The target was NADPH-dependent 7-cyano-7-deazaguanine reductase.

Target sequence: MPNTDVSSLSMLGQQTETAQSPEEAVLEKVPSNHAGTDYVVRFTAPEFTSLCPMTGQPDFAHIVIDYIPGEWLVESKSLKLFLHSFRNHGAFHEDCSIYIAKRIVELLDPRWLRIGAYWYPRGGIPIDVFWQTGKPPEGVWLPEQGVATYRGRG

Starting nanobody (VHH), numbered sequentially along the chain: DVQLVESGGGSVQAGGSLRLSCAASGRRINQYIVAWFRQAPGKEREFVVAIRAIFEETSYADSVKGRFTISVDNAKDTVYLQMNSLKPEDTAVYYCAAKRADPSSTDKRVYWGLGTQVTVSS

In silico complex, binder last:
Amino acid sequence: MPNTDVSSLSMLGQQTETAQSPEEAVLEKVPSNHAGTDYVVRFTAPEFTSLCPMTGQPDFAHIVIDYIPGEWLVESKSLKLFLHSFRNHGAFHEDCSIYIAKRIVELLDPRWLRIGAYWYPRGGIPIDVFWQTGKPPEGVWLPEQGVATYRGRG
Amino acid sequence: DVQLVESGGGSVQAGGSLRLSCAASGRRINQYIVAWFRQAPGKEREFVVAIRAIFEETSYADSVKGRFTISVDNAKDTVYLQMNSLKPEDTAVYYCAAKRADPSSTDKRVYWGLGTQVTVSS
């Protein structure tokens, strides 16, 4: 068998020098004691913060992540620190939301996952980003995320 | 463990095209960085191209840029390598390889397919 380590792929996902970048943040997982049971785990980050890439000003979102575990659960402190690493990271709302979800999928290989990211507008145009790994599983109750559409002053 | 099976190899005249496939089983491909390597007779194995499957981020060796395109169908757990404008020096056994993309993973192993022969004749 060829013995070349794919570490030559280090250019993909290369970490930056700073501890505050999402690429440098370490997500951790713990074993699920209930593998084979279909249930939904929900994480909510109601005050998620990142930077606008155009102005450098903070952007805010209410983020809800639902997943049905396979073998693994995300370790909650590492998730908190991962989300916090975006405070000094400039990204468009869509890219940031999708990146978060995909990093968690890459870590956990969940049976199913979705993200709802409900961004507070800075110019009166609310942006919500929704993504999921596939069709929702049949026979599993999926609670609504329950986040009201931002309507400005109204 | 992920298992990888390459297909799509064969013989083609210079200037022609081939499309290689790398089908994954046992684990979802979106957990991995997947790469193609090639080895010509009497030469060391060399890197060709890689993709971080879930993000579809790619990296190409200079010798294949503009001629080869890697892609992934995450739903089918399959990576494709489209090889255009093939040259005799592209003749090699092509190997698919995968490594866990998450750097915190305790599984540091590299998983390899058995390879598929590509022959480009003048």

All structures and outcomes below were computed by structure prediction, and none was tested in an experiment.

## Mutant 1: I54D

I54D, in CDR2, gave what was predicted to be a much worse binder. In the parent, here the starting design, Ile54 rested against Lys102, Val105 and Glu106 on a target helix. The mutant could not be placed on the target with confidence. Aspartate probably offered too little nonpolar surface for the valine, and it would have brought a negative charge close to the glutamate.

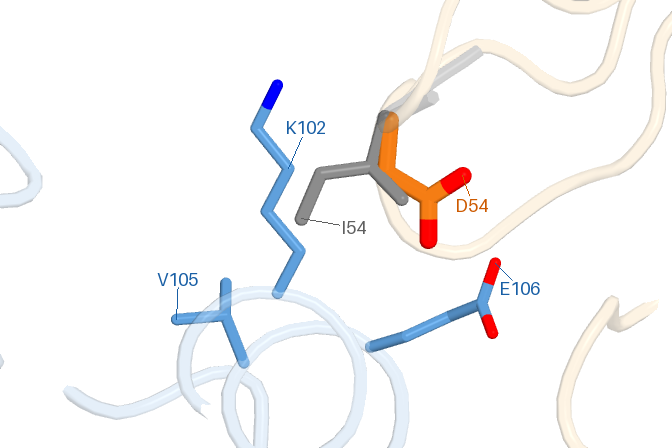
I54D laid onto the parent's pose, with the old side chain in gray, the new one in orange, and target Lys102, Val105 and Glu106 in blue. These views use one predicted model apiece and draw its polar contacts as dashes; the text follows the consensus of the predictions, so the two can differ.

## Mutant 2: D102Y

With D102Y in CDR3, the binder was expected to hold the target far less avidly. The parent's Asp102 lay against target Leu107, and with tyrosine there no reliable pose emerged. An aromatic ring might seem a natural partner for leucine, but it may have been too bulky here, or the loop may have depended on aspartate for its shape.

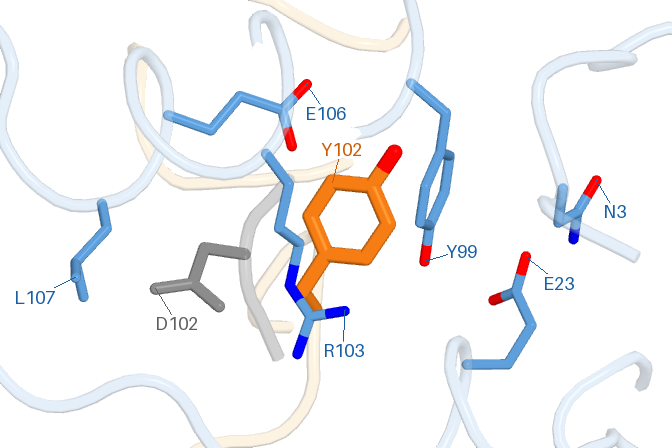
D102Y with target Asn3, Glu23, Tyr99, Arg103, Glu106 and Leu107.

## Mutant 3: F55S

F55S, in CDR2, amounted to a large loss in predicted binding. The ring of binder Phe55 had covered Tyr99, Lys102 and Arg103 of the target helix, whereas the mutant's placement was uncertain. Lysine and arginine have long hydrocarbon stems that can pack against a ring, and a small, polar serine presumably could not fill that space.

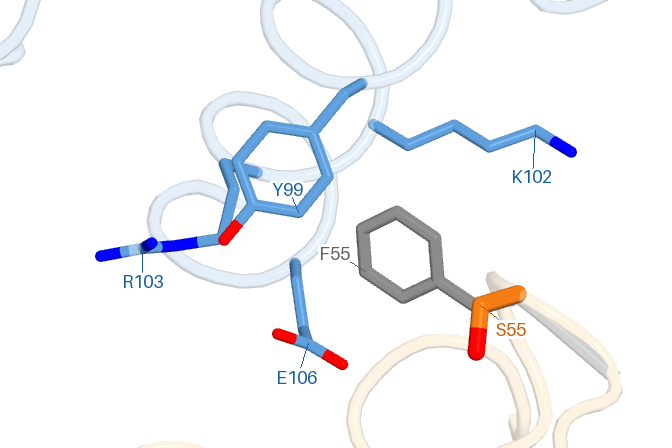
F55S laid onto the parent's pose, with target Tyr99, Lys102, Arg103 and Glu106.

## Mutant 4: K99L

Given K99L in CDR3, the mutant was expected to fall far short of the parent. Binder Lys99 had made no consistent contact with the target, yet replacing it left no trustworthy pose. The contacts did not explain this. The lysine may have supported the conformation of CDR3, or contributed a useful charge from a distance.

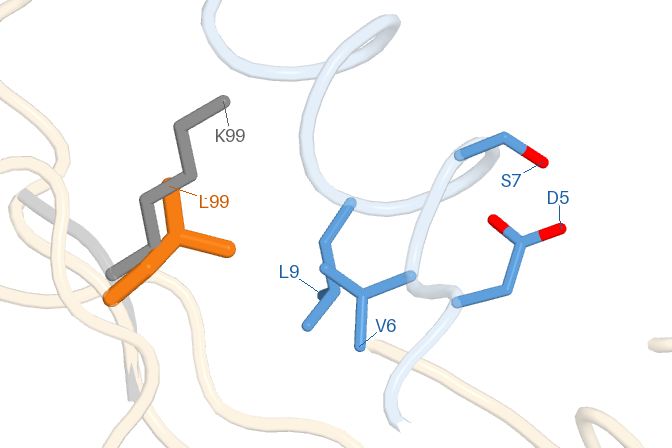
K99L with target Asp5, Val6, Ser7 and Leu9.

## Mutant 5: Q31K

Within CDR1, the Q31K mutation sharply decreased predicted affinity. Binder Gln31 had hydrogen-bonded to the backbone of target Val105 and leaned on Glu106 and Asp109. Those acidic neighbors might seem to invite a lysine, but the mutant had no well-defined pose. The reach and hydrogen-bonding geometry of the amide probably mattered more than an opposite charge.

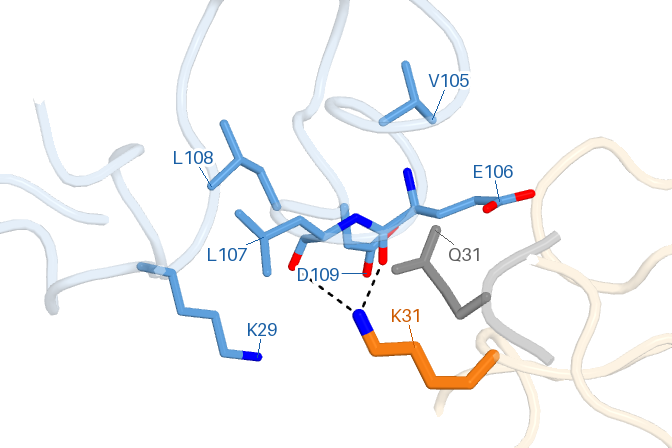
Q31K with target Lys29, Val105, Glu106, Leu107, Leu108 and Asp109.

## Mutant 6: F55W

F55W made for a much poorer binder in the prediction. Like serine, tryptophan failed to give a confident complex, so the packing of binder Phe55 on target Tyr99, Lys102 and Arg103 could no longer be counted on. With both a smaller and a larger side chain faring badly, the site seemed to need the size and shape of phenylalanine, beyond aromatic character alone.

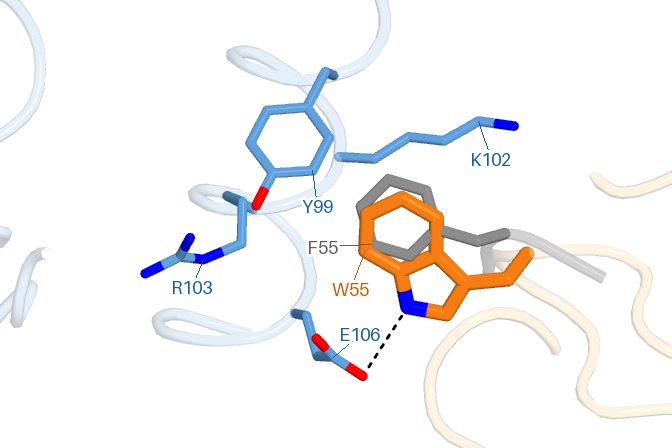
F55W with target Tyr99, Lys102, Arg103 and Glu106.

## Mutant 7: E57Y

With E57Y in CDR2, the binder was predicted to hold the target about as well as before. Binder Glu57 had only grazed target Leu12, and the tyrosine only grazed target Tyr99. The pose shifted, and binder Ile33 lost its packing on target Leu9. Position 57 appeared too peripheral for either side chain to contribute much, and the mutation was not kept.

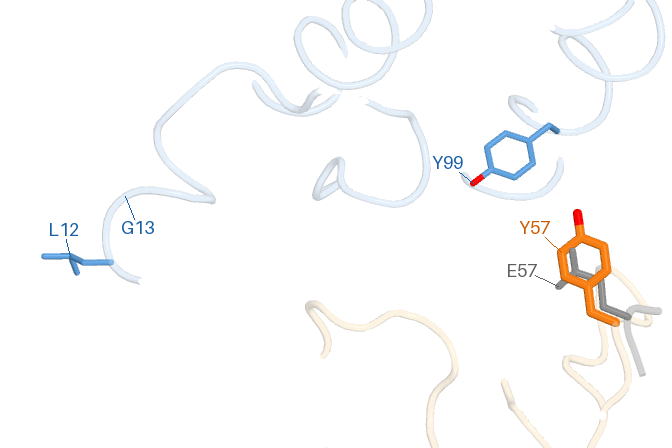
E57Y with target Leu12, Gly13 and Tyr99.

## Mutant 8: T58N and S59K

Together, T58N and S59K in CDR2 made little difference to modelled binding. Neither threonine nor asparagine at binder position 58 engaged the target steadily. Ser59 had brushed target Leu12, and the longer lysine brushed Met11 as well. Such glancing contacts probably buried little surface, and the parent stayed unchanged.

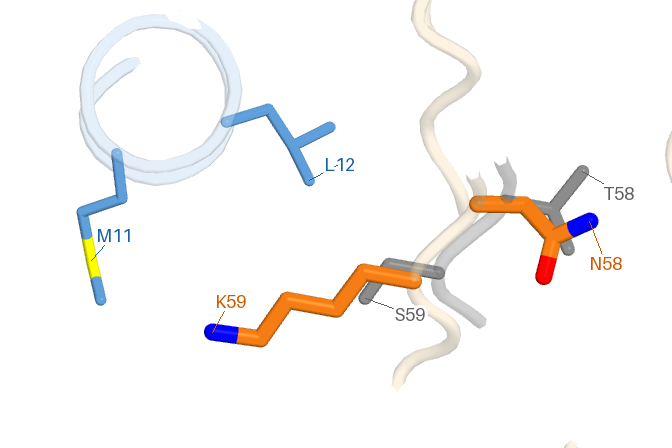
The T58N and S59K mutant with target Met11 and Leu12.

## Mutant 9: R28Q

Given R28Q in CDR1, the mutant was predicted to bind far more weakly than the parent. Binder Arg28 had made only light contact with target Asp109, and glutamine made similarly light contact with Asp109 and Pro110. So small a difference did not account for the size of the loss. One possibility was that the arginine's positive charge attracted the aspartate even without a steady salt bridge.

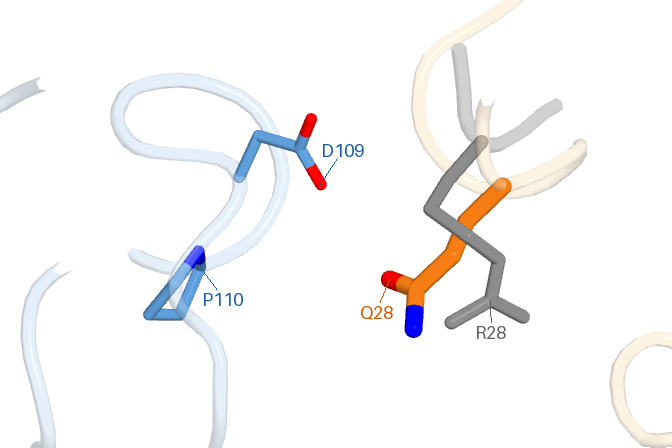
R28Q with target Asp109 and Pro110.

## Mutant 10: D102W

In CDR3, D102W greatly lowered the computed affinity. Where binder Asp102 had sat against target Leu107, tryptophan left the complex without a dependable pose, as tyrosine had. Both results suggested that this position could not take a large ring, although neither separated the cost of added bulk from that of losing the carboxylate.

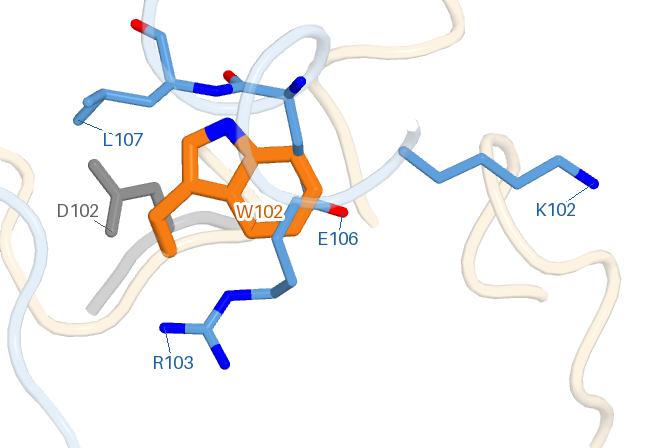
D102W laid onto the parent's pose, with target Lys102, Arg103, Glu106 and Leu107.

## Mutant 11: P103R

P103R, in CDR3, gave what was predicted to be a better binder. Binder Pro103 had scarcely reached target Gln15, whereas the arginine hydrogen-bonded to the backbone of target Glu24. A long, positively charged donor plausibly suited this acidic stretch, and removing proline may also have freed the loop.

The pose shifted, and binder Ser104 came to rest on target Glu28. Binder Gln31 gained a hydrogen bond to target Asp109 while giving up its bond to the Val105 backbone and its packing on Glu106. Binder Ile33 also left target Leu9. This mutant became the parent.

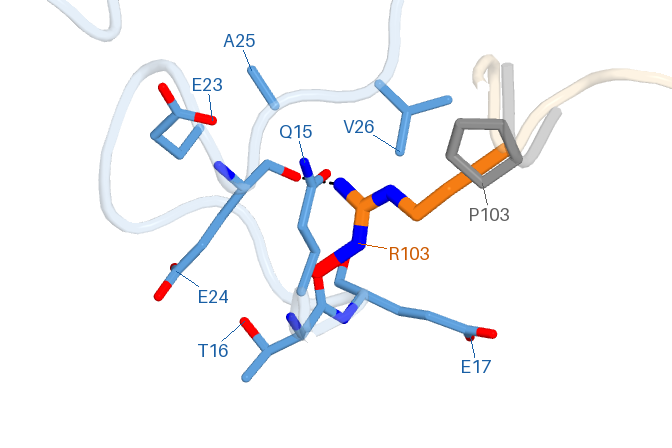
P103R with target Gln15, Thr16, Glu17, Glu23, Glu24, Ala25 and Val26.

## Mutant 12: S104Y

With S104Y in CDR3, the binder was expected to grip the target less avidly than the new parent. Binder Ser104 had hydrogen-bonded to the backbone of target Leu27 and packed against Glu28. Tyrosine lay on target Val26 instead, and the pose moved. A small side chain probably let CDR3 approach this target loop closely, an advantage that the ring's new contact did not replace.

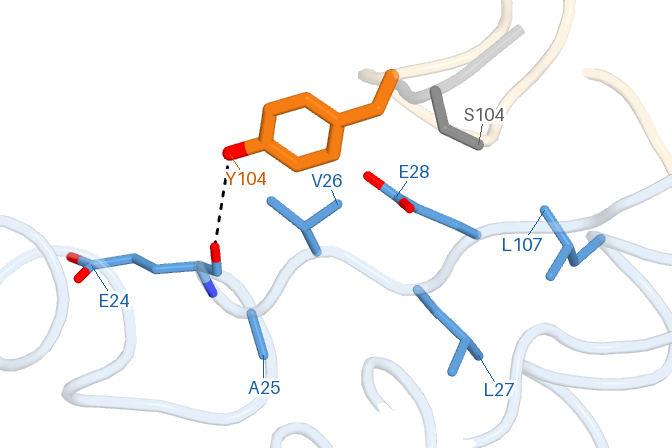
S104Y with target Glu24, Ala25, Val26, Leu27, Glu28 and Leu107.

## Mutant 13: N30W

N30W, in CDR1, was a gain for predicted binding. Binder Asn30 had only skimmed target Val105 and Glu106. Tryptophan packed against Val105 and Thr133 and hydrogen-bonded to Asp109. The indole seemed well matched to this site, offering a broad nonpolar face to the valine and threonine and an NH donor for the aspartate.

Next door, binder Gln31 exchanged its hydrogen bond to target Asp109 for bonds to the backbone of Glu106 and Leu107. N30W was carried forward alongside P103R.

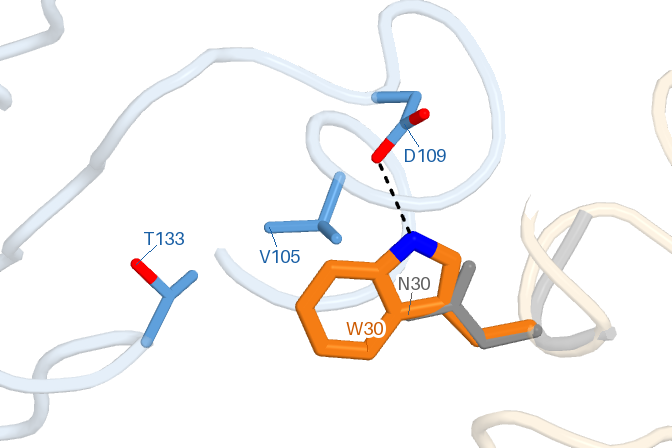
N30W with target Val105, Asp109 and Thr133.

## Mutant 14: A101G

Given A101G in CDR3, the mutant was expected to roughly equal the parent. The methyl group of binder Ala101 had packed on target Glu106, and glycine left only a faint contact. That packing was apparently worth little, or its loss was offset by greater backbone freedom. The parent was retained.

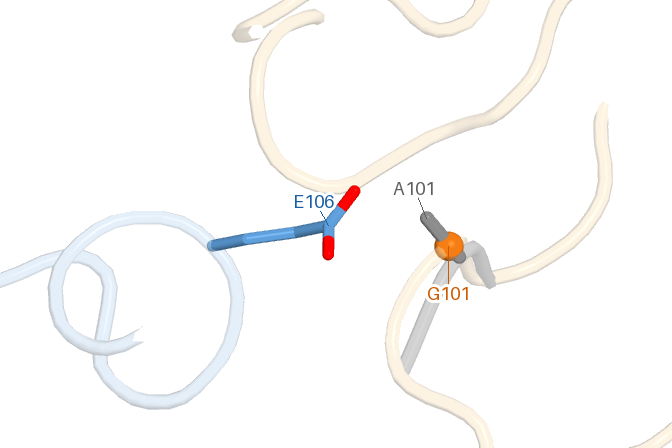
A101G, with the parent laid onto the mutant's pose, beside target Glu106.

## Mutant 15: A101G and T106G

Within CDR3, A101G combined with T106G increased predicted affinity. Binder Gly101 again made only faint contact with target Glu106, and binder position 106 had no steady contact as either threonine or glycine. The new interactions arose next door, where binder Ser105 hydrogen-bonded to target Glu28 through both backbone and side chain. Meanwhile, binder Ser104 lost its bond to the backbone of target Leu27.

Because A101G alone had been neutral, the gain pointed to T106G, either by itself or in concert with A101G. Glycine allows backbone angles that other residues disfavor, which may have let the loop settle against the glutamate. Both mutations entered the parent.

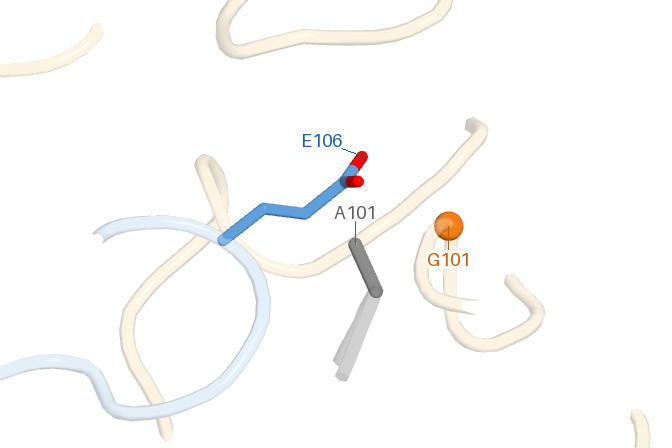
A101G in the double mutant, with target Glu106.

## Mutant 16: I54L and G101Q

I54L in CDR2, paired with G101Q in CDR3, was predicted to make a far worse binder. Binder Leu54 kept isoleucine's packing on target Lys102, Val105 and Glu106 and added a hydrogen bond from its own backbone to Lys102. Binder Gln101 packed on target Glu106 more fully than glycine had, and binder Phe55 reached that glutamate too.

Elsewhere, binder Ser104 regained its bond to the target Leu27 backbone, but Ser105 lost its bonds to target Glu28, and Arg100 lost one to the target Leu107 backbone. Binder Arg103 also came close to the like charge of target Arg103. These changes in CDR3 may have outweighed the added packing, but the loss could not be assigned to either mutation alone. Neither was kept.

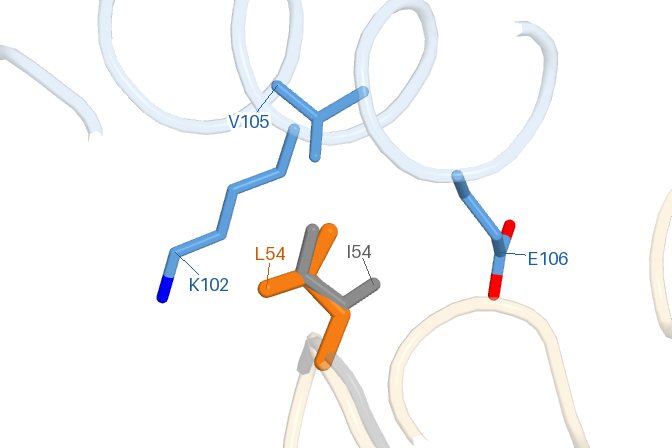
I54L in the double mutant, with target Lys102, Val105 and Glu106.

## What the predictions favored

The best design was mutant 15, carrying N30W, A101G, P103R and T106G. It had a confidently modelled interface and was predicted to bind far better than the starting nanobody.

Final sequence: DVQLVESGGGSVQAGGSLRLSCAASGRRIWQYIVAWFRQAPGKEREFVVAIRAIFEETSYADSVKGRFTISVDNAKDTVYLQMNSLKPEDTAVYYCAAKRGDRSSGDKRVYWGLGTQVTVSS

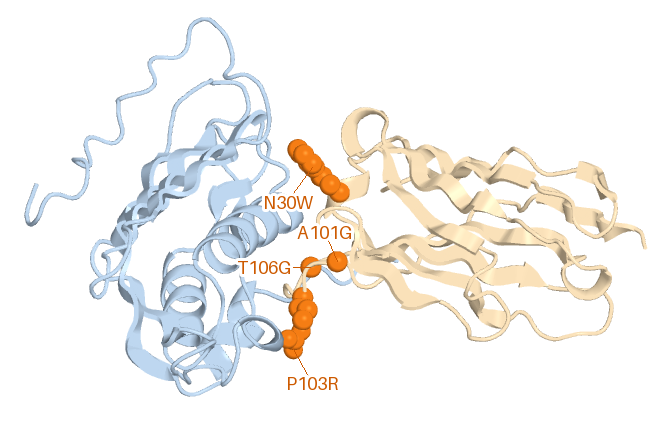
The whole final complex, with the target in pale blue, the binder in pale orange, and side chains that differ from the start as orange spheres.

Along the target helix from Tyr99 to Leu107, the predictions favored closely fitted nonpolar side chains, with isoleucine at binder position 54 and phenylalanine at 55. Binder Arg52 added a salt bridge to target Glu106, and Asp102 lay against target Leu107. Near the end of that helix, they favored a CDR1 with tryptophan at 30 to cover target Val105 and Thr133, glutamine at 31 to bond to the target backbone, and arginine at 28 beside target Asp109. Binder Arg27, never varied, paired with target Glu71.

Against the acidic target stretch from Glu23 to Glu28, the favored CDR3 supplied hydrogen-bond donors. Arg103 reached the backbone of target Glu23 and Glu24, while the small Ser104 and Ser105 met target Glu28, apparently helped by glycine at binder position 106. Binder position 101 accepted alanine or glycine, and positions 57 to 59 were indifferent to the mutations tried.

The predictions argued against aspartate at binder position 54, a much smaller or larger side chain at 55, lysine at 31, and aromatic rings at 102 or 104. They also disfavored the replacements tried for binder Arg28 and Lys99, although both residues had little direct contact. Added bulk was rewarded where there seemed to be open surface to cover, as at position 30, and was disfavored where a smaller side chain already fitted.